# Mutating a minibinder against a plasmid stabilization protein

The starting design was a 90-residue minibinder set against a plasmid stabilization protein from Enterobacterales.

Target sequence: MAYTVIFSPAAERQITDLHDYIAVHGSQMIADRFISELLDYLDGFIIFPERGNRRDDIRPGLRITHFRHRTVIAFAVDDEQILIAGIYHGGQSYD

Starting binder: MSRRRREGETEEERRERRRRIRELTERYRELKRKFKEAYRRGDLDKAEKYLEEMKEIDKELREVRGLKGYYIFAGLPHMERKVKWRRAQQ

Predicted complex (target, then binder):
């Protein structure tokens, strides 16, 4: 199976905003590393796509997992694709 | 809208669409590996070439998917940002 990870428009905006926040409060290099490490973590979903906690109460088929405690990733698995619905940092709402 | 098929699609058309998605996804993953290796060794010309090929795959795959909403391959804008920034730092 050829699973891949795709971002919703909201997730792409959130990753860009997170990158820019880190770049302003740290450096471009720090931001690039953090986002690269986050994306590498998401690539791991290809091996174990059913990870995370099911949150069907929020949205049918939704799953939630965490990256380094403060980053919440909301996603679903559909037709060999892993759909990232949102990426929330610092306790932002993911509803 | 169904995440499994497009409205009005025949069974044969669905099988062909899924086959095309698989082919495009596999090509994208190969290009991503090549991009990472080229970027790691500092070959930004090759990295940029692979990135442009990945962008064309992403465009075609978006049209084939039939998913609700506009989705892109995770990390594609990030990889582009990294190459542009690194090239500007020469």
């Amino acid at each position: 199976m050829a699973y891949t990870v795709i971002f919703s428009p909201a997730a792409e905006r959130q990753i860009t905003d997170l990158h820019d926040y880190i770049a302003v409060h740290g450096s471009q290099m720090i931001a690039d590393r953090f986002i690269s490490e986050l994306l590498d973590y998401l690539d791991g979903f290809i091996i174990f796509p059913e990870r995370g906690n099911r949150r069907d109460d929020i949205r049918p088929g939704l799953r939630i997992t965490h990256f380094r405690h403060r980053t919440v990733i909301a996603f679903a698995v559909d037709d060999e694709q892993i759909l990232i619905a949102g990426i929330y940092h610092g306790g932002q709402s993911y509803d | 809208m169904s995440r499994r098929r497009r409205e009005g699609e025949t069974e044969e058309e669905r099988r062909e669409r899924r086959r095309r998605i698989r082919e495009l996804t596999e090509r994208y993953r190969e290009l991503k590996r090549k991009f990472k290796e080229a970027y790691r060794r500092g070959d930004l010309d090759k990295a940029e070439k692979y990135l442009e090929e990945m962008k064309e795959i992403d465009k075609e795959l978006r049209e084939v998917r039939g998913l609700k909403g506009y989705y892109i391959f995770a990390g594609l804008p990030h990889m582009e940002r990294k190459v542009k920034w690194r090239r500007a730092q020469q």

A binder loop lay along a target strand, where I72 and A74 made backbone hydrogen bonds with target F7 and V5. Helix 1 presented lysines to target D40 and D43, helix 2 reached target I6 and Q81, and helix 3 rested on the target's helical face.

All structures and outcomes here were computed, and no binding was measured. Each round added mutations to the template, meaning the best design so far.

## The outer helices and the strand-pairing loop

Round 1 changed R to Q at position 18, E to D at position 26 and R to V at position 81. R18 and E26 had grazed target E80 and A2, while R81 had leaned on target H19. Given these mutations, the model expected greatly diminished binding. It could not place the variant reliably, so no contacts explained the loss, and the template stayed.

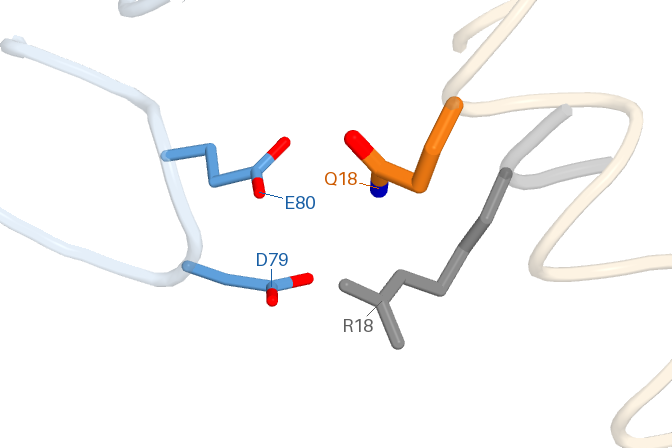
R to Q at position 18 is shown near target D79 and E80, with the old side chain gray, the new one orange and target residues blue. Throughout, dashed lines are the polar contacts of just the one model drawn; the text goes by what most predictions agree on, which may be fewer bonds.

Round 2 changed R to S at position 3, A to L at position 74 and W to H at position 85. R3 had no lasting partner, A74 had sat against target V5 and F7, and W85 against target Q28. As I read the prediction, this was a loss for binding. The binder's placement became uncertain, and no single mutation could be blamed.

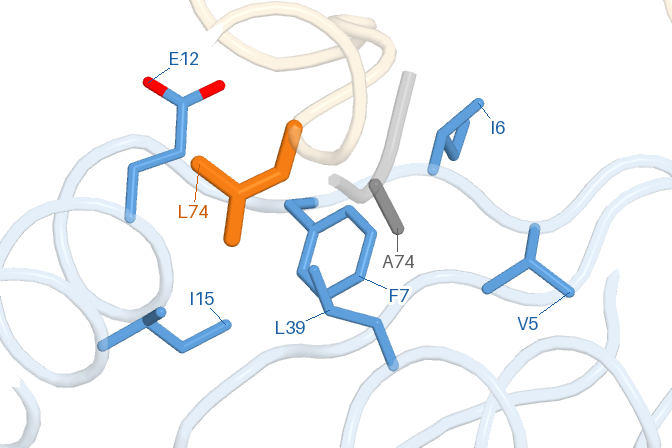
A to L at position 74 is shown near target V5, F7 and L39.

Round 3 changed R to G at position 18, T to R at position 25 and I to K at position 72. R18 had brushed target E80, T25 had met target A2 and T4, and I72 had touched target E12 while pairing with the strand. So mutated, the binder was predicted to bind less readily. No dependable complex emerged; arginine may have crowded the space that threonine had filled.

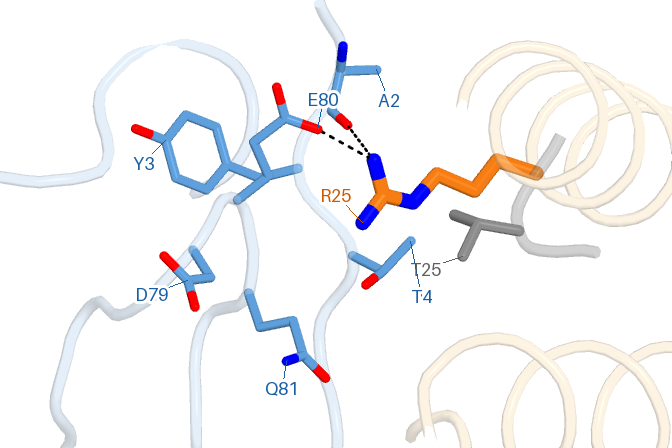
T to R at position 25 is shown near target A2, Y3 and T4.

## Helix 3 and the target's helical face

Round 4 changed P to G at position 77 and W to R at position 85. P77 had rested on target E12, and W85 on target Q28. In this variant, the modelled interaction was strengthened, and it became the template. G77 only skimmed target E12, while R85 kept target Q28 and added a salt bridge to target D32. The charge pairing may have helped, as may removing a rigid proline.

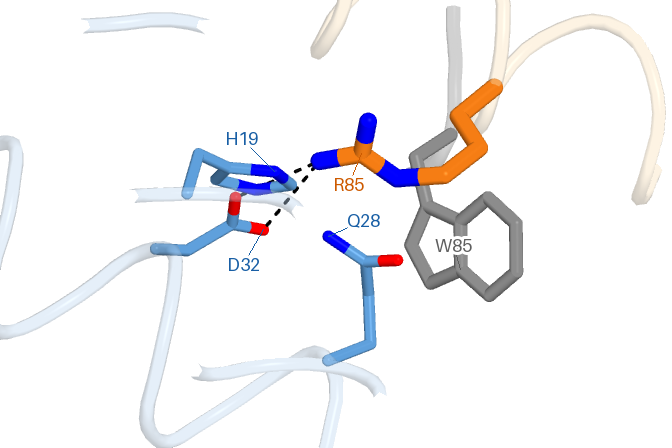
W to R at position 85 is shown near target H19, Q28 and D32.

Round 5 changed F to L at position 73 and K to Y at position 82, which had touched target T4 and D32 respectively. Compared with the template, the pair was predicted to reduce affinity and was dropped. Y82 still met target D32, but L73 merely grazed the strand. Binder H78 also lost its contact with target D32 and its hydrogen bond to target S36, suggesting a less well seated helix 3.

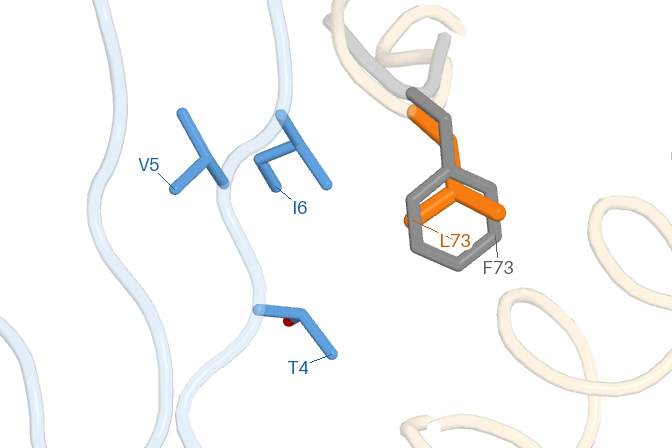
F to L at position 73 is shown near target T4, V5 and I6.

Round 6 changed R to Y at position 17, R to K at position 22 and R to N at position 81. R17 had no regular partner, and R22 had touched target A2. In this template, R81 had a salt bridge to target E12 and a hydrogen bond to target T16. With these mutations present, the binder's hold was expected to loosen. Y17 and K22 made no lasting contact, and N81 scarcely reached target T16. The binder shifted, gaining loop contacts but losing helix 1 contacts, perhaps for want of arginine's reach.

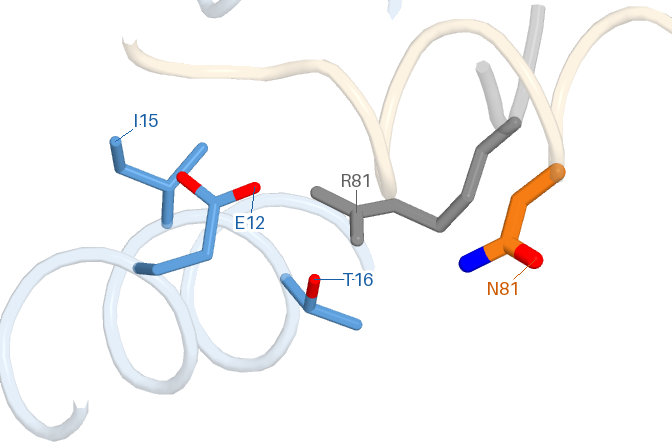
R to N at position 81 is shown near target E12, I15 and T16.

Round 7 changed R to Y at position 81 and R to H at position 85, whose arginines had formed salt bridges with target E12 and D32. Given both mutations, the model expected sharply diminished binding. Y81 lay on target H19 and hydrogen-bonded to target Q28, which H85 also touched. These largely neutral rings probably could not replace two positive charges on an acidic surface.

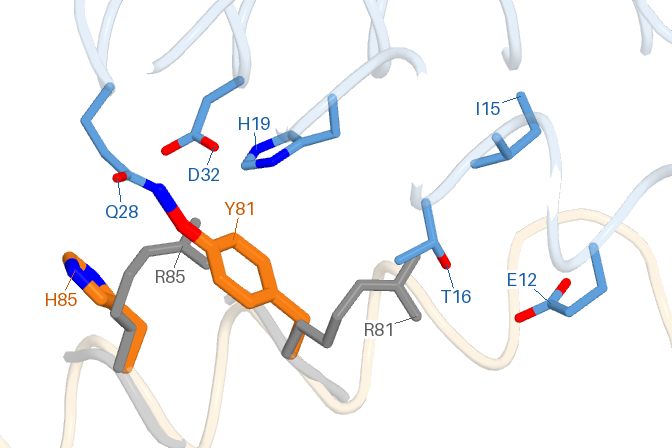
R to Y at position 81 and R to H at position 85 are shown near target E12, H19, Q28 and D32.

## The target's edge strand and its surroundings

Round 8 changed R to K at position 4, Y to L at position 71 and R to E at position 85. R4 had grazed target D78, Y71 had covered target I6, F7, S8 and L83, and R85 had paired with target D32. I read the prediction as a large loss for binding. The model found no convincing placement. Plausibly, leucine covered less than the ring had, and glutamate repelled target D32.

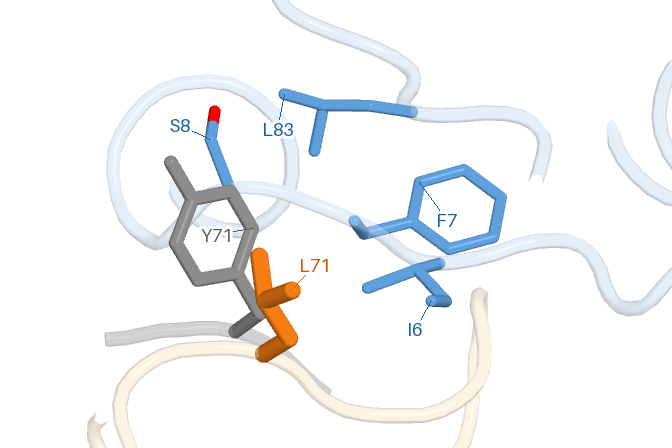
Y to L at position 71 is shown near target I6, F7, S8 and L83.

Round 9 changed R to Q at position 22, I to V at position 72 and A to P at position 74. R22 had touched target A2, while I72 and A74 had paired with the strand's backbone. The resulting binder was predicted to bind less readily. It shifted, Q22 lost contact, and both backbone bonds disappeared, although P74 met target F7 and L39. Proline has no backbone NH to donate, which likely disrupted the pairing.

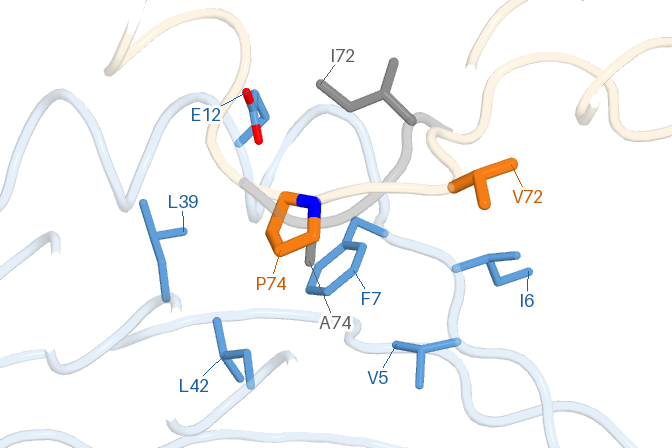
A to P at position 74 and I to V at position 72 are shown near target V5, F7 and L39.

Round 10 changed R to Q at position 22, R to L at position 29 and A to G at position 74. R22 had met target A2, while R29 and A74 had hydrogen-bonded to the backbone of target Y3 and V5. In this variant, the computed interaction was weakened. L29 found target I46, but both bonds vanished, and Q22 and G74 made only glancing contacts. Glycine's flexibility may have loosened the loop.

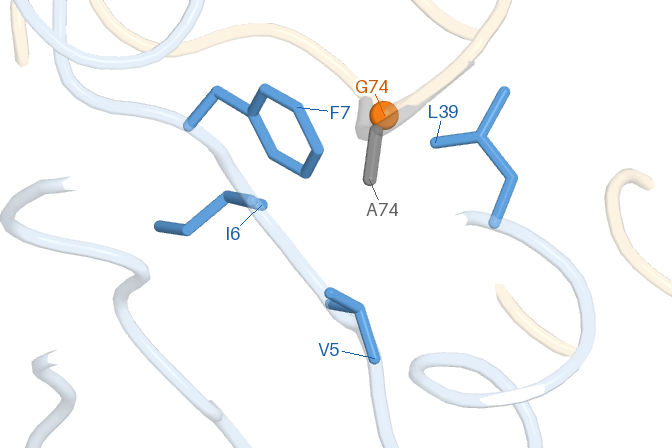
A to G at position 74 is shown near target V5, F7 and L39.

Round 11 changed R to E at position 18, R to L at position 29 and F to W at position 73. R18 had paired with target D79, R29 had bonded to target Y3, and F73 had rested on target T4. Relative to the template, these were predicted to reduce affinity. L29 met target I46 and W73 kept target T4, but binder A74 lost its hold on target V5. E18 sat near target E80, where repulsion probably added to the cost.

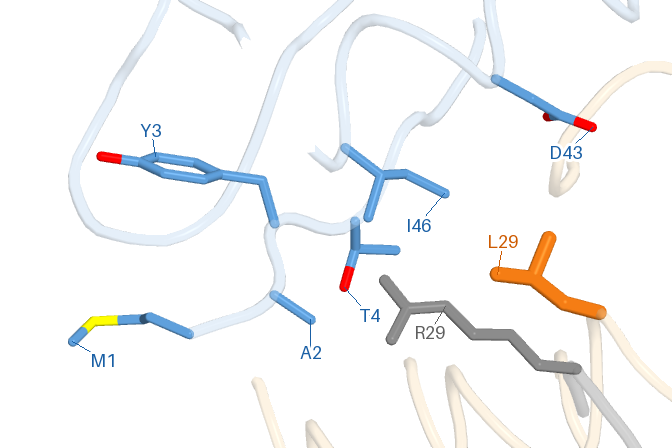
R to L at position 29 is shown near target Y3, D43 and I46.

Round 12 changed R to M at position 3, F to M at position 73 and H to F at position 78. R3 had brushed target E80, and F73 had met target T4. H78 had touched target D32, I35 and L39 and hydrogen-bonded to target S36. With these mutations present, the hold was expected to tighten, and the variant became the template. M3 and M73 touched little, whereas F78 spread across target H19, D32, I35, S36 and L39. A nonpolar ring plausibly suited this partly hydrophobic patch, though binder R22 also gained a salt bridge to target E80.

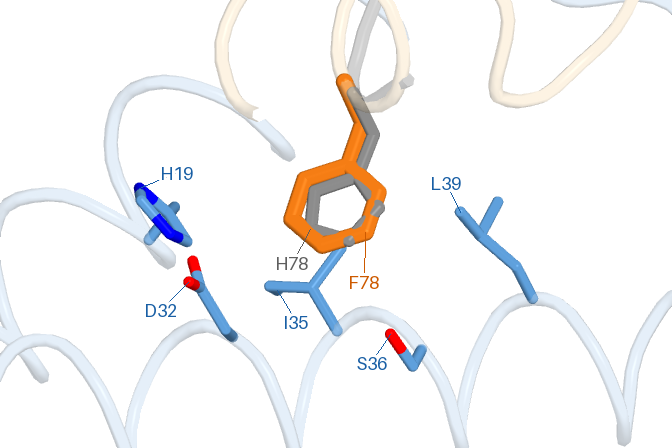
H to F at position 78 is shown near target H19, I35 and L39.

Round 13 changed R to I at position 29, Y to M at position 71 and A to Y at position 74. R29 had bonded to target Y3, Y71 had covered target I6 through S8 and L83, and A74 had met target V5 and F7. Given these mutations, the model expected diminished binding. Y74 kept its backbone bond and reached target L42 and D43, but I29 traded target Y3 for I46, and M71 lost target F7. Those losses may have outweighed the gains.

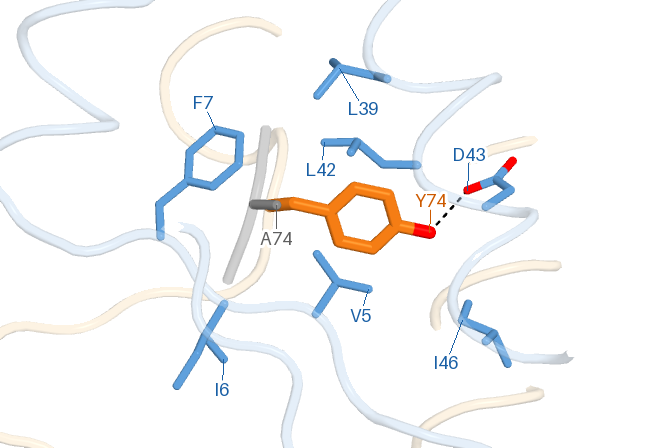
A to Y at position 74 is shown near target V5, F7, L42 and D43.

Round 14 changed G to P at position 69, Y to G at position 70 and I to K at position 72. G69 had no stable partner, Y70 had rested on target P9, and I72 on target E12. To my eye, the prediction was a gain for binding, and all three were carried forward. P69 and G70 touched lightly, K72 kept the backbone bond to target F7, and binder Y71 picked up target P9. K72 had also appeared in the losing round 3, so the reshaped loop may have mattered more than the charge.

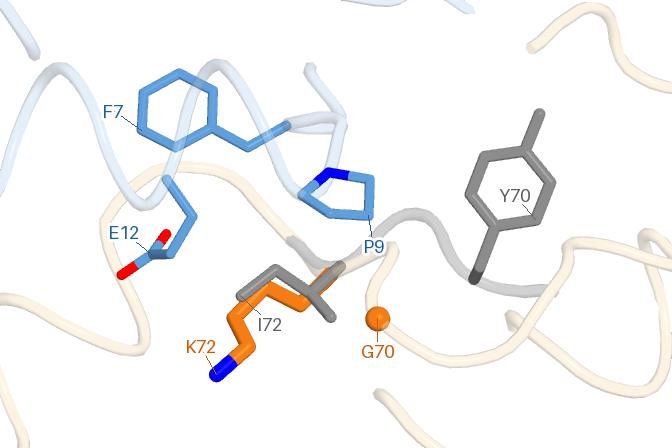
I to K at position 72 and Y to G at position 70 are shown near target F7, P9 and E12.

Round 15 changed R to L at position 65, A to L at position 74 and K to L at position 82. R65 had engaged target T4 and Q81, A74 target V5 and F7, and K82 had skimmed target D32 and S36. In this variant, the predicted interaction was strengthened, giving a new template. L65 kept target Q81, and L82 touched little. L74 retained its backbone bond and extended to target L39, L42 and D43, probably filling hydrophobic space between strand and helix. The same leucine had been part of round 2's loss, so context apparently mattered.

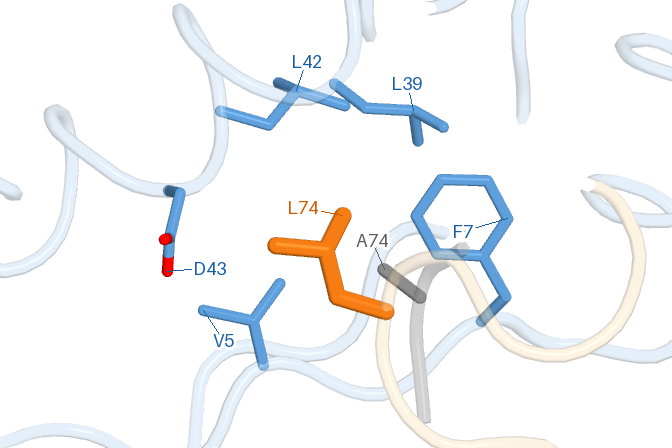
A to L at position 74 is shown near target V5, F7, L39 and L42.

## Helix 1, the loop and the target's acidic residues

Round 16 changed R to K at position 4, K to T at position 32 and G to Y at position 75. R4 and G75 had grazed target D78 and L39, and K32 had formed a salt bridge with target D43. Compared with the template, these were predicted to preserve affinity, and they were not kept. K4 and T32 lost contact, while Y75 lay on target L39 and D43 and hydrogen-bonded to target D40, possibly offsetting the missing bridge.

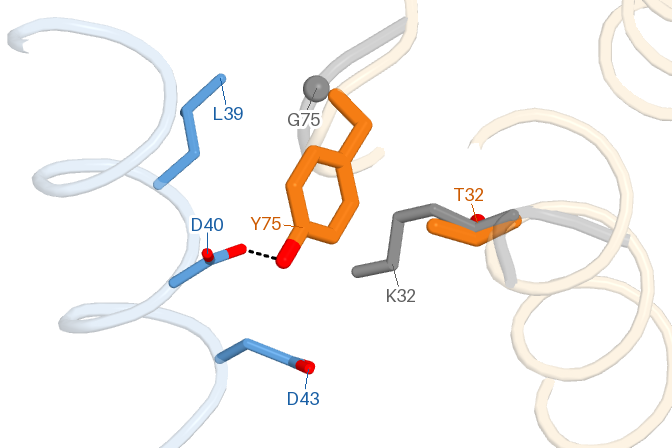
G to Y at position 75 and K to T at position 32 are shown near target L39, D40 and D43.

Round 17 changed R to Y at position 29 and R to S at position 85. R29 had engaged target D43 and the backbone of target Y3, and R85 target Q28 and D32. With both present, the binder's grip was expected to hold, and the template stayed. S85 hardly reached target Q28, but Y29 met target A2 and I46 and bonded to the backbone of target Y3 and V5. Either tyrosine compensated, or the lost salt bridges mattered little.

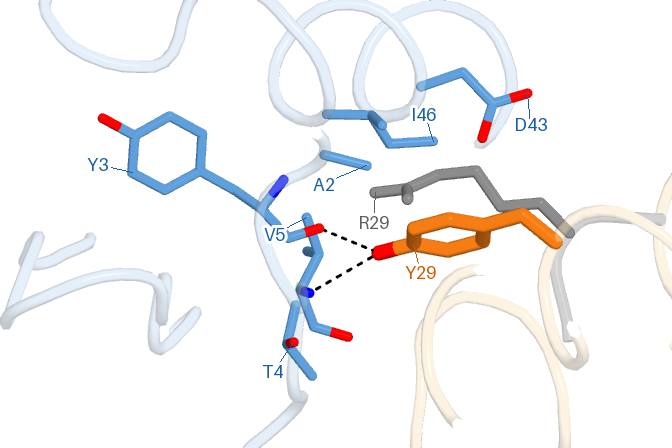
R to Y at position 29 is shown near target A2, Y3, V5 and I46.

Round 18 changed R to P at position 22, R to V at position 29 and R to S at position 85. These arginines had paired with target E80, D43 and D32 respectively. Given these mutations, the model expected diminished binding. P22 and V29 had no lasting contacts, and S85 only brushed target Q28. Since round 17 had tolerated S85, the helix 1 mutations were the likelier cause, especially as proline strains helices.

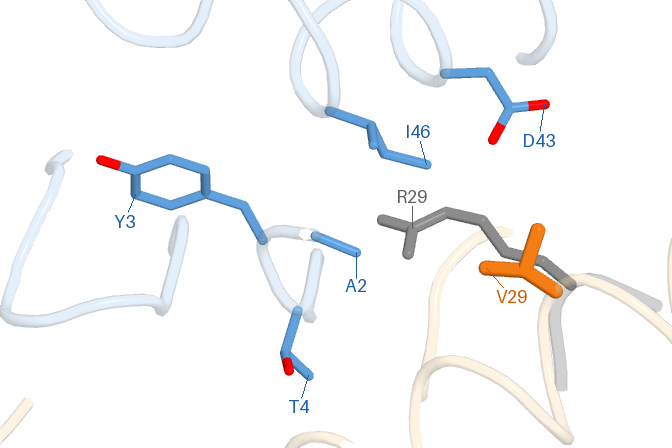
R to V at position 29 is shown near target Y3, D43 and I46.

Round 19 changed G to F at position 70, K to E at position 72 and M to W at position 73. G70 had skimmed target F7 through P9, K72 had engaged target F7 and E12, and M73 had rested on target T4. As I saw it, the prediction was a heavy loss for binding. No trustworthy complex resulted. Glutamate may have repelled target E12, and two bulky rings may have crowded the loop.

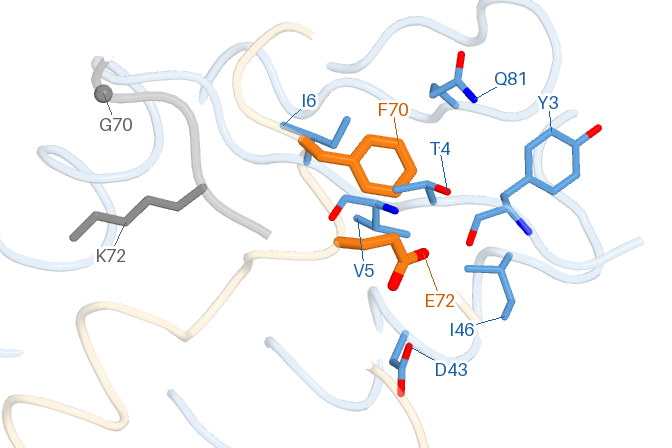
G to F at position 70 and K to E at position 72 are overlaid on the template's pose, with target T4, V5, I6 and D43 among the residues drawn.

## The interface as a whole

The best design came from round 15 and also carried the mutations of rounds 4, 12 and 14. It was predicted to bind far better than the start, with a confidently modelled interface.

Final binder: MSMRRREGETEEERRERRRRIRELTERYRELKRKFKEAYRRGDLDKAEKYLEEMKEIDKELREVLGLKPGYKMLGLGFMERLVKRRRAQQ

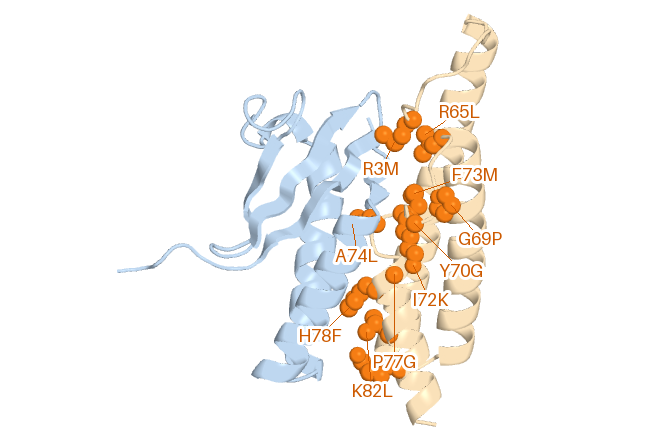
The final complex is shown with the target pale blue, the binder pale orange and side chains that differ from the start as orange spheres.

Because mutations always came in groups, the preferences at single positions remained inferences. The predictions favored a loop paired with target F7 and V5 through the backbone of positions 72 and 74. They favored tyrosine at 71 over target I6 and L83, leucine at 74 reaching target L39 and L42, and phenylalanine at 78 against target I35 and L39.

Around that core, they favored long, positive side chains facing acidic and polar surfaces, notably arginines at 18, 22 and 81. Position 29 fared best with arginine or tyrosine, which could hydrogen-bond to the target's backbone, while the charges at 32 and 85 were replaceable when other contacts were gained. The predictions went against variants with glutamate at 18, 72 or 85, proline or glycine at 74, tryptophan at 73, or a purely aliphatic side chain at 29.